Side-chain swaps in a nanobody against a nuclear transport factor 2 family protein

The target is a nuclear transport factor 2 family protein from a Solirubrobacterales bacterium.

Target sequence: MTPEEKVAREFVSTFNRSELDAFVELLDPEVEIHGMRGLKKGPEEARSWATKKPGGVQQTILIEACESAADRVLLEVKREWRWEEDDELAYTDELFWLFGMRNEKVLSWRPFEDPEEARTAFDA

Starting nanobody, numbered sequentially along its chain: DVQLVESGGGVVQPGGSLRLSCVASGYMFSKQPMGWYRQAPGKEREKVAHIGSQGNAEYADSAKGRFTISRDESKNTVYLQMNSLRPEDTAAYYCRAFDFSGEKMYWGQGTLVTVSS

Here is the predicted structure of the unmutated complex.
Amino acid sequence: MTPEEKVAREFVSTFNRSELDAFVELLDPEVEIHGMRGLKKGPEEARSWATKKPGGVQQTILIEACESAADRVLLEVKREWRWEEDDELAYTDELFWLFGMRNEKVLSWRPFEDPEEARTAFDA
Amino acid sequence: DVQLVESGGGVVQPGGSLRLSCVASGYMFSKQPMGWYRQAPGKEREKVAHIGSQGNAEYADSAKGRFTISRDESKNTVYLQMNSLRPEDTAAYYCRAFDFSGEKMYWGQGTLVTVSS
């Protein structure tokens, strides 16, 4: 397992467990998180992005596949949303998480729904 | 933004039936997880039914066998068919939806159901 792959897997683990101090330690000072609600820059904005929101459902990210090349890691992930009241599955989807790495820290994170777009970005 | 509007409440005799509707307006995925909840006077709000993105329905014990949740994706509408109604079903009924794009939970304004002779 490459250092970059280990960092990506730790990113997922700390995100799932809400271990936010450990999560932030994985991040480059200039990290960019391309979130659905806009770009987040720097570790403190990334912390805010990773903070669980009150909302009645919670997400968990399951890694299904991992591919790495140089300073990039591509994860195929299954995202599960479960109702807080009874832990029943509310929704699940498949995503691709693309990481850019620098000095064994996450420099960028970007999600894709389309595998061809993810592949194109990973290969670029 | 998403707005949820419930309808179909009213006064009905014990043993009767009602069908509640919850219409979602605004942008939503066609398979948003949705649910029905109720709150009787002086009680906490409780789950009645959930419907997940794959059509998987789950019911509170008090609703099993009498209530059915269903979805019409073409109308962004979720229904609660309530049969064999009892006085203890008297409550305000609320629709709930989760919007994945904003990661936000929405509630409707409620519709009142009264079961009395």

All structures and binding effects here are computed rather than measured, so they may be mistaken.

1. How would p.Gly52Tyr and p.Ser53Ile, both in the nanobody's CDR2, change the interaction with the target? They would weaken it, the prediction says. Neither the starting design nor this bulkier mutant can be placed reliably on the target, so no contacts explain the result. The starting design remains the parent.

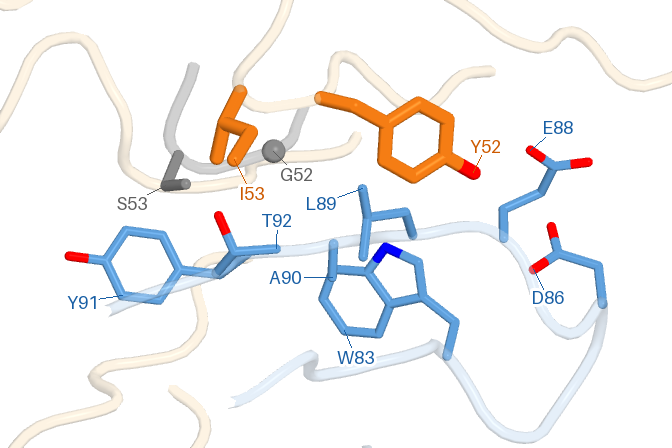
The swaps p.Gly52Tyr and p.Ser53Ile near target Trp83, Ala90 and Tyr91, with old side chains gray, new ones orange and target residues blue. Only one of the repeated predictions is pictured each time, with dashes for its possible hydrogen bonds; a bond that most other predictions lack is treated as absent in the text.

2. Consider p.Ser101Arg and p.Gly102Glu in CDR3. Do they raise, lower or preserve predicted binding? They raise it greatly. A credible complex emerges where there was none, with binder Arg101 forming a salt bridge to target Glu113 and the backbone of binder Glu102 hydrogen-bonding to target Arg37. Charge pairing may help seat the loop, though neither swap is tested alone. This mutant becomes the parent.

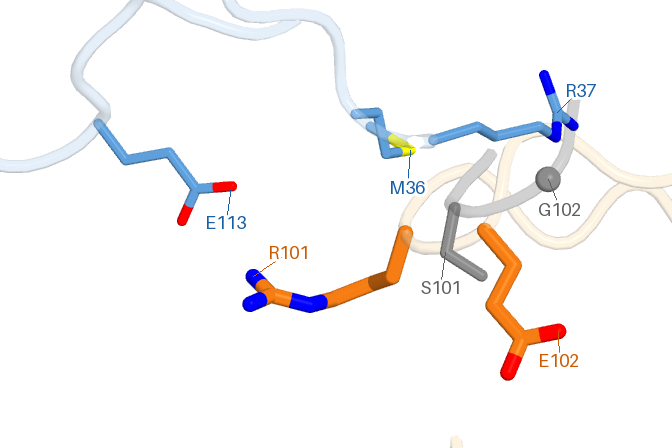
The swaps p.Ser101Arg and p.Gly102Glu with target Met36, Arg37 and Glu113.

3. What do p.Glu58Gly in CDR2 and p.Glu102Tyr in CDR3 do to binding? They are predicted to strengthen it. Binder Glu58 lies against target Glu88, acid beside acid, so glycine, which only grazes target Asp86, plausibly relieves repulsion. Binder Tyr102 gives up the backbone bond to target Arg37 for a faint contact, while framework Lys47 switches its salt bridge from target Asp86 to Glu85. Both swaps carry forward.

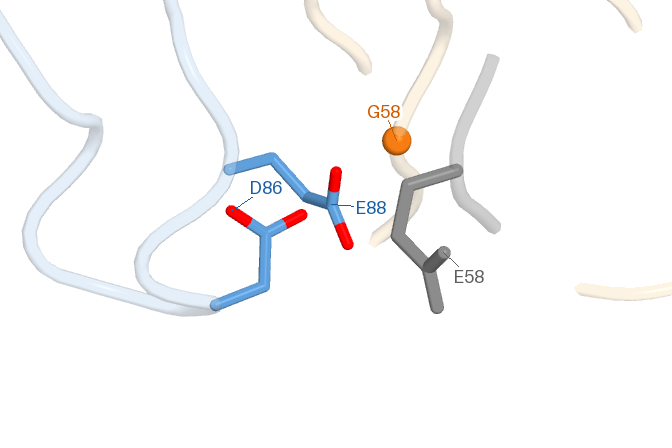
The swap p.Glu58Gly beside target Asp86 and Glu88.

4. Which word describes the binding consequence of p.Gly52Ile in CDR2 with p.Phe100Ile in CDR3? Decline, and a large one is predicted. Binder Phe100 rests against target Val57, Trp81, Ala90 and Tyr91, whereas isoleucine keeps only the aromatic partners. Binder Ile52 presses on target Ala90, which glycine merely brushes, and the nanobody shifts. Crowding at one site or poorer fit at the other could be responsible. The parent stays.

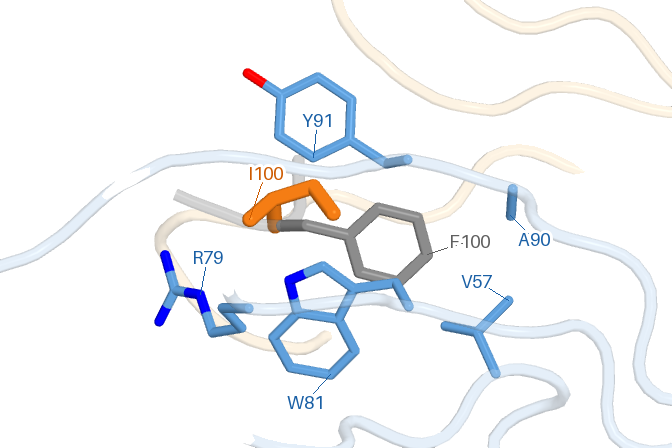
The swap p.Phe100Ile among target Val57, Trp81, Ala90 and Tyr91.

5. How would p.Phe100Leu and p.Glu103Tyr in CDR3 change the interaction? They would be expected to strengthen it. Binder Leu100 loses target Ala90 but retains Val57, Trp81 and Tyr91, suggesting that this hydrophobic patch needs no ring. Where binder Glu103 leans only on target Trp81, tyrosine also reaches Arg37 and Pro54 and hydrogen-bonds to Gln59. Binder Tyr102 gains contact with target Met36 and a hydrogen bond to Glu113. This is the new parent.

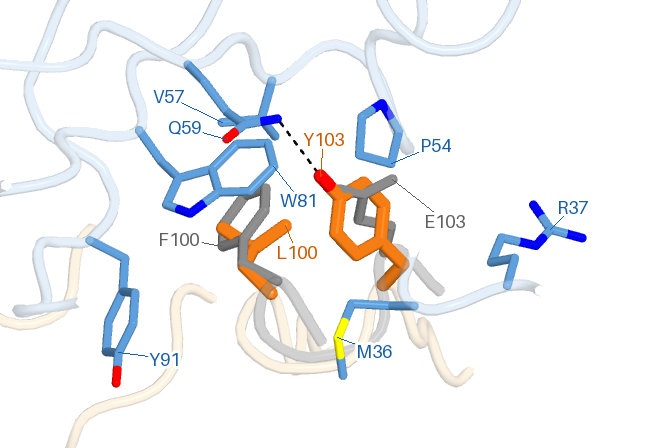
The swaps p.Phe100Leu and p.Glu103Tyr with target Arg37, Pro54, Gln59, Trp81 and Tyr91.

6. Consider p.Asn56His in CDR2 and p.Phe98Val in CDR3. Does predicted binding rise, fall or hold? It falls. Binder His56 settles against target Leu89, which asparagine hardly reaches. However, binder Phe98 spans target Gly55 and Trp83, and the shorter valine keeps only Gly55. Binder Tyr102 also lets go of target Glu113. These losses may outweigh the gains, and neither swap is kept.

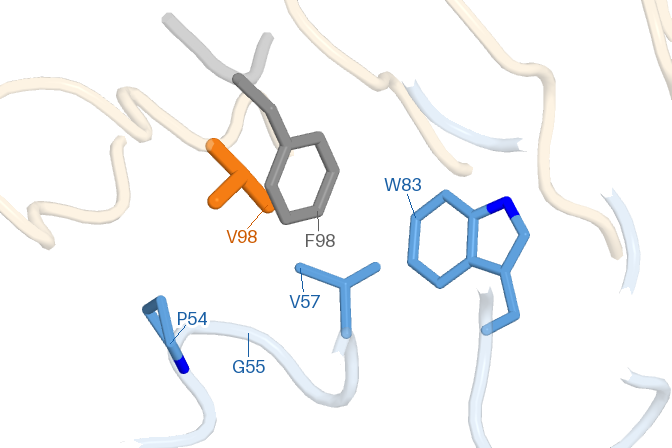
The swap p.Phe98Val near target Gly55 and Trp83.

7. What do p.Lys31Arg in CDR1 and p.Met105Asp in CDR3 do to binding? They weaken it sharply in the prediction. Either residue at binder position 31 only skims target Tyr91. Binder Met105 lies against target Pro54, but aspartate finds no lasting partner, and binder Tyr102 loses target Met36 and its bond to Glu113. A short, charged side chain is probably a poor match for proline's nonpolar ring. The parent stands.

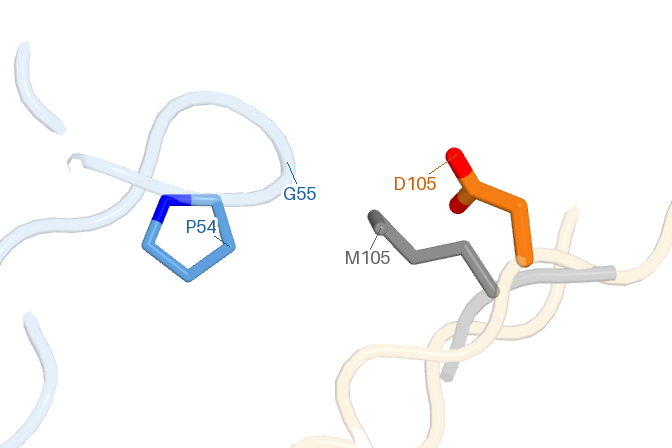
The swap p.Met105Asp beside target Pro54 and Gly55.

8. What is predicted for binding after p.Ser53Asn in CDR2 and p.Lys104Gly in CDR3? Decline. Binder Asn53 preserves the main-chain pairing with target Ala90, but trades serine's additional hydrogen bond there for contact with Tyr91. Binder position 104 has no stable partner before or after. Glycine might loosen CDR3, whose contacts rearrange, but the mixed gains and losses give no clear cause. Both swaps are dropped.

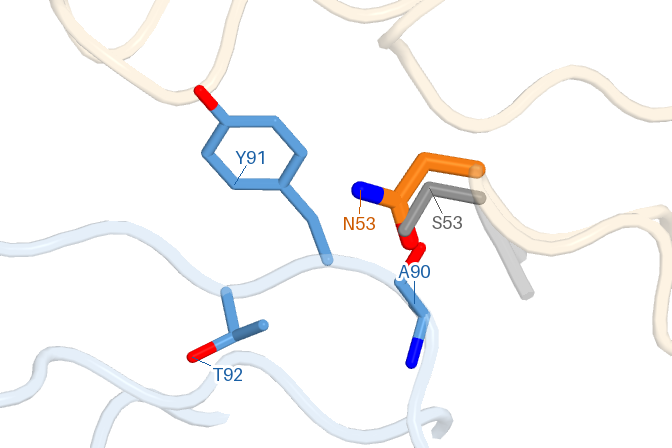
The swap p.Ser53Asn alongside target Ala90, Tyr91 and Thr92.

9. How would p.His50Asp and p.Ser53Glu in CDR2 change the interaction? They would weaken it severely, as modelled. In the parent, binder His50 rests on target Trp83 and hydrogen-bonds to Asp86, while binder Ser53 bonds to target Ala90. The mutant has no dependable placement. Repulsion is a reasonable inference, since the new acids would approach the target loop carrying Glu85, Asp86 and Glu88. The parent is retained.

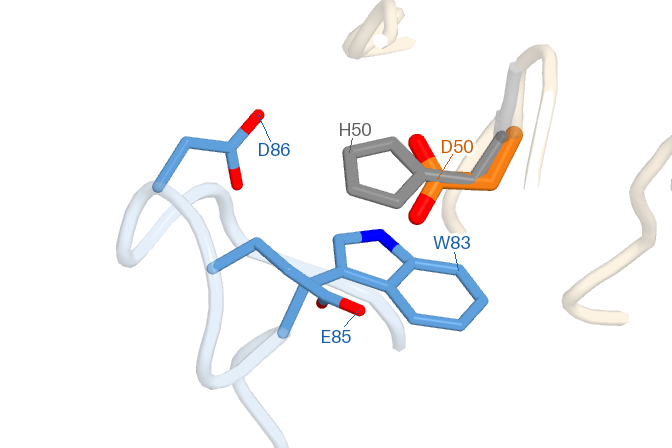
The swap p.His50Asp, overlaid on the parent's pose, with target Trp83, Glu85 and Asp86.

10. Consider p.Ser53Tyr and p.Gly58Phe in CDR2. Do they raise, lower or preserve predicted binding? They roughly preserve it. Binder Tyr53 keeps the main-chain bond to target Ala90, loses serine's extra bond and lies along target Tyr91 and Thr92. Binder position 58 goes from grazing target Asp86 to resting on Glu85, while binder His50 exchanges its hydrogen bond to target Asp86 for one to Trp83. The trades seem to cancel, and the parent stays.

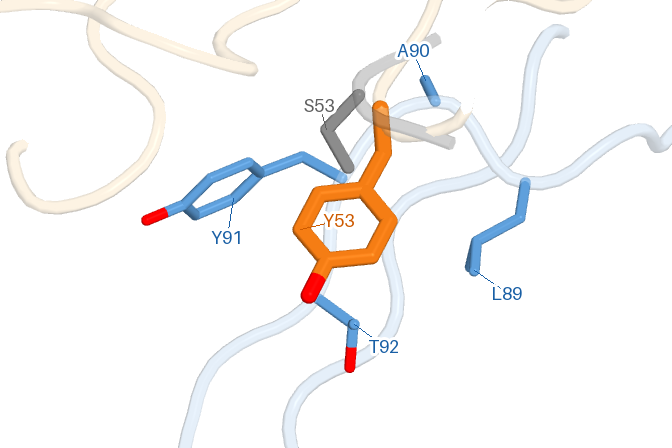
The swap p.Ser53Tyr beside target Ala90, Tyr91 and Thr92.

11. What do p.Tyr102Phe and p.Met105Asp in CDR3 do to binding? They are predicted to weaken it greatly. Binder Tyr102 contacts target Met36 and hydrogen-bonds to Glu113, whereas phenylalanine, lacking the hydroxyl, only brushes target Arg37. Binder Asp105 again loses target Pro54. Because that swap also appears in mutant 7, we cannot assign the drop to the missing hydroxyl. Neither swap carries forward.

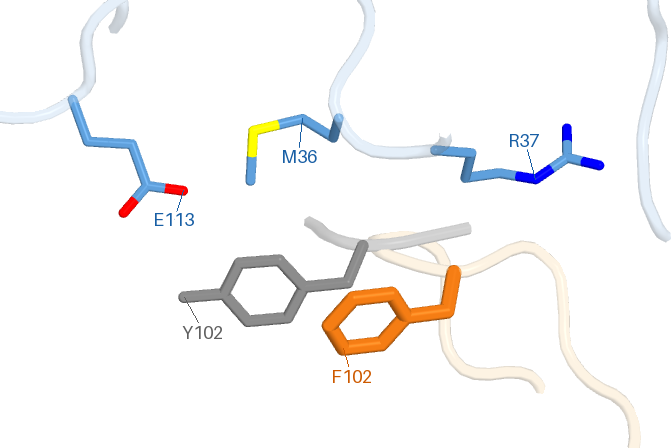
The swap p.Tyr102Phe with target Met36, Arg37 and Glu113.

12. Which word sums up the predicted effect of p.Gly52Leu in CDR2 with p.Tyr102Glu in CDR3? Decline, and a steep one. The complex can no longer be modelled with confidence. Leucine may crowd target Trp83, Leu89 and Ala90, which binder Gly52 just reaches, and glutamate replaces a hydrogen-bond partner of target Glu113 with a like charge. Yet mutant 2 accommodates Glu102, so that residue alone need not prevent docking. The parent is unchanged.

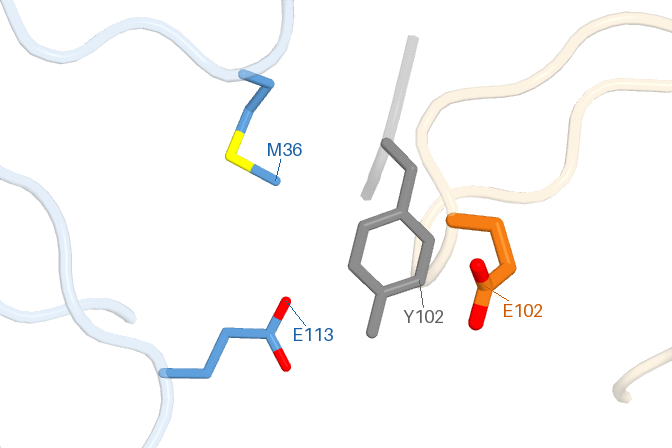
The swap p.Tyr102Glu, overlaid on the parent's pose, with target Met36 and Glu113.

13. How would p.His50Arg and p.Ser53Lys in CDR2, together with p.Phe98Tyr and p.Tyr103Ala in CDR3, change the interaction? They would strengthen it, according to the prediction. Binder Arg50 stays on target Trp83 and turns the hydrogen bond with Asp86 into a salt bridge, which suits that acidic loop. Binder Lys53 keeps the main-chain pairing with target Ala90, lies against Tyr91 and bonds to the Thr92 backbone. Binder Tyr98 retains target Trp83, adds Pro54 and Val57, and hydrogen-bonds to the Gly55 backbone. Binder Ala103 gives up target Pro54 and Gln59, but keeps Trp81 and bonds through its backbone to Arg37. Binder Tyr102 releases target Glu113. No single swap can take the credit, and all four enter the parent.

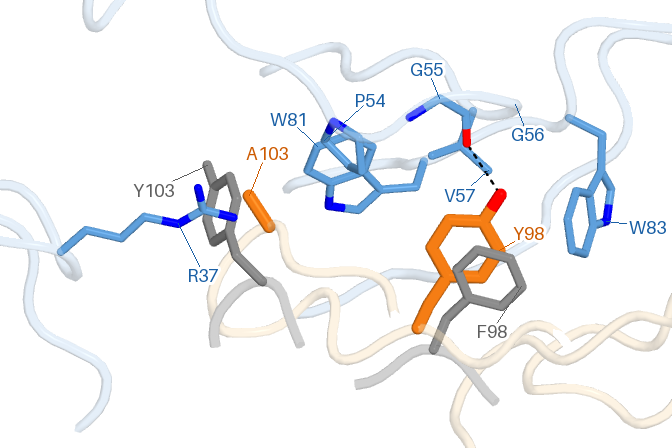
The swaps p.Phe98Tyr and p.Tyr103Ala among target Arg37, Pro54, Gly55, Val57, Trp81 and Trp83.

14. Consider p.Lys31Arg in CDR1 and p.Arg101Asp in CDR3. Does predicted binding rise, fall or hold? It falls a long way, and no trustworthy placement remains. In the parent, binder Lys31 scarcely meets target Tyr91, and binder Arg101 bonds through its backbone to target Arg79. Aspartate could make that bond too, so the likelier trouble is reversing the charge near target Asp93 and Glu113. The parent stays.

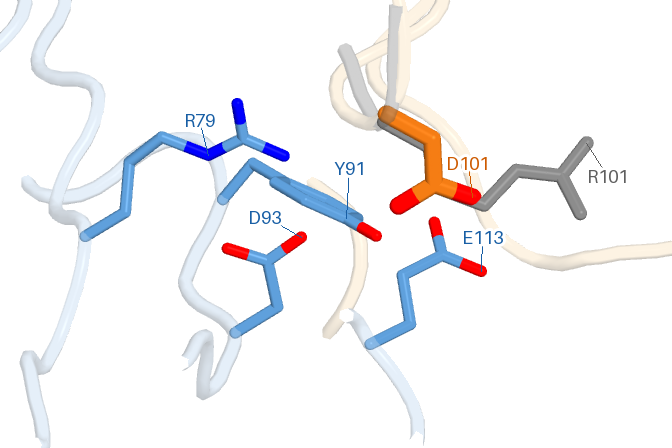
The swap p.Arg101Asp, overlaid on the parent's pose, with target Arg79, Asp93 and Glu113.

15. What do p.Leu100Phe and p.Arg101Tyr in CDR3 do to binding? They weaken it greatly, as computed. Binder Phe100 keeps target Trp81 and Tyr91 and adds Val57, while binder Tyr101 only grazes target Arg37. Both positions lose their backbone bonds to target Arg79, the nanobody shifts, and CDR1 loses packing against target Ala90 and Tyr91. Earlier parents accommodate Phe100, so losing arginine may matter more, though this is not isolated. Neither swap is kept.

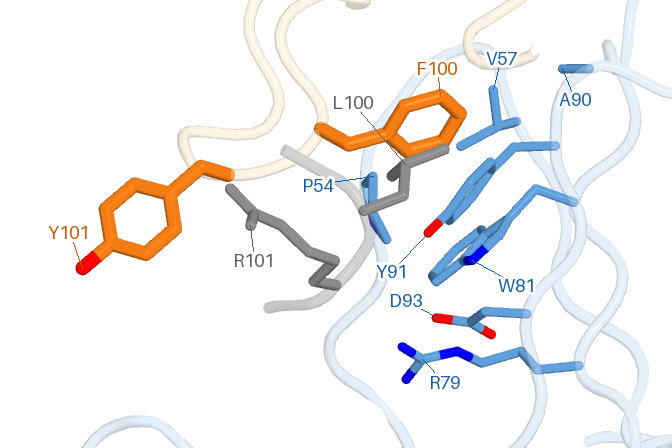
The swaps p.Leu100Phe and p.Arg101Tyr with target Val57, Arg79, Trp81 and Tyr91.

16. What binding change is predicted for p.Asn56His in CDR2 with p.Ala103Tyr in CDR3? None, or nearly so. Binder position 56 makes no lasting contact either way. Binder Tyr103 keeps target Trp81, adds packing against Arg37, Pro54 and Gln59, and hydrogen-bonds to Gln59, but lacks alanine's backbone bond to Arg37. A broader footprint evidently need not improve predicted binding, and the parent stands.

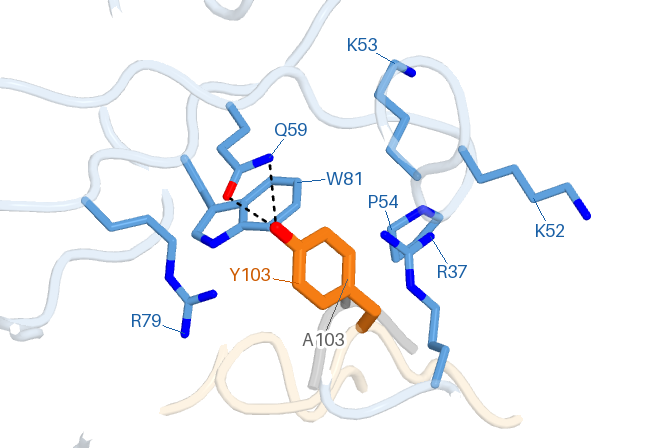
The swap p.Ala103Tyr among target Arg37, Pro54, Gln59 and Trp81.

The best design overall is mutant 13, which has a confidently modelled interface and is predicted to bind far better than the start. It carries p.His50Arg, p.Ser53Lys, p.Glu58Gly, p.Phe98Tyr, p.Phe100Leu, p.Ser101Arg, p.Gly102Tyr and p.Glu103Ala.

Final sequence: DVQLVESGGGVVQPGGSLRLSCVASGYMFSKQPMGWYRQAPGKEREKVARIGKQGNAGYADSAKGRFTISRDESKNTVYLQMNSLRPEDTAAYYCRAYDLRYAKMYWGQGTLVTVSS

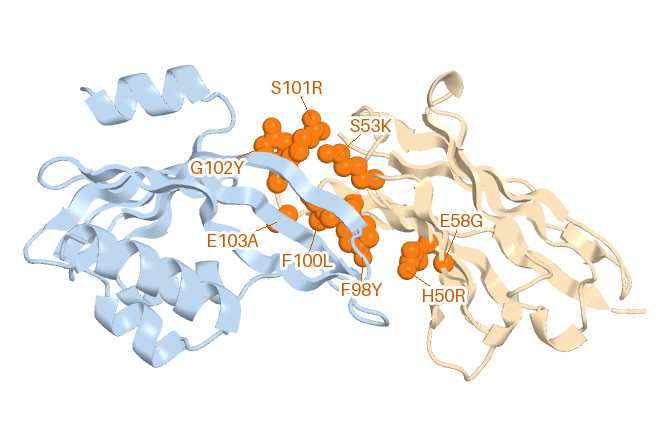
The whole final complex, with the target pale blue, the binder pale orange and side chains that differ from the start as orange spheres.

So what does this target want from a binder? The predictions favor nonpolar and aromatic cover for target Pro54, Val57, Trp81, Trp83 and Tyr91, supplied by binder Pro33, Tyr98, Leu100 and Met105, with binder Tyr102 against target Met36. They favor positive charge at binder positions 47 and 50, facing target Glu85 and Asp86, and arginine at binder position 101. Backbone hydrogen bonds tie binder position 53 to target Ala90, and binder positions 100 and 101 to target Arg79. There is some latitude in the binder, with serine, tyrosine or lysine workable at 53 and alanine or tyrosine at 103.

The predictions disfavor acids at binder positions 50, 53, 58, 101 and 105, bulky replacements for Gly52, and beta-branched residues at 98 or 100. Since every mutant combines swaps, each of these preferences remains an inference.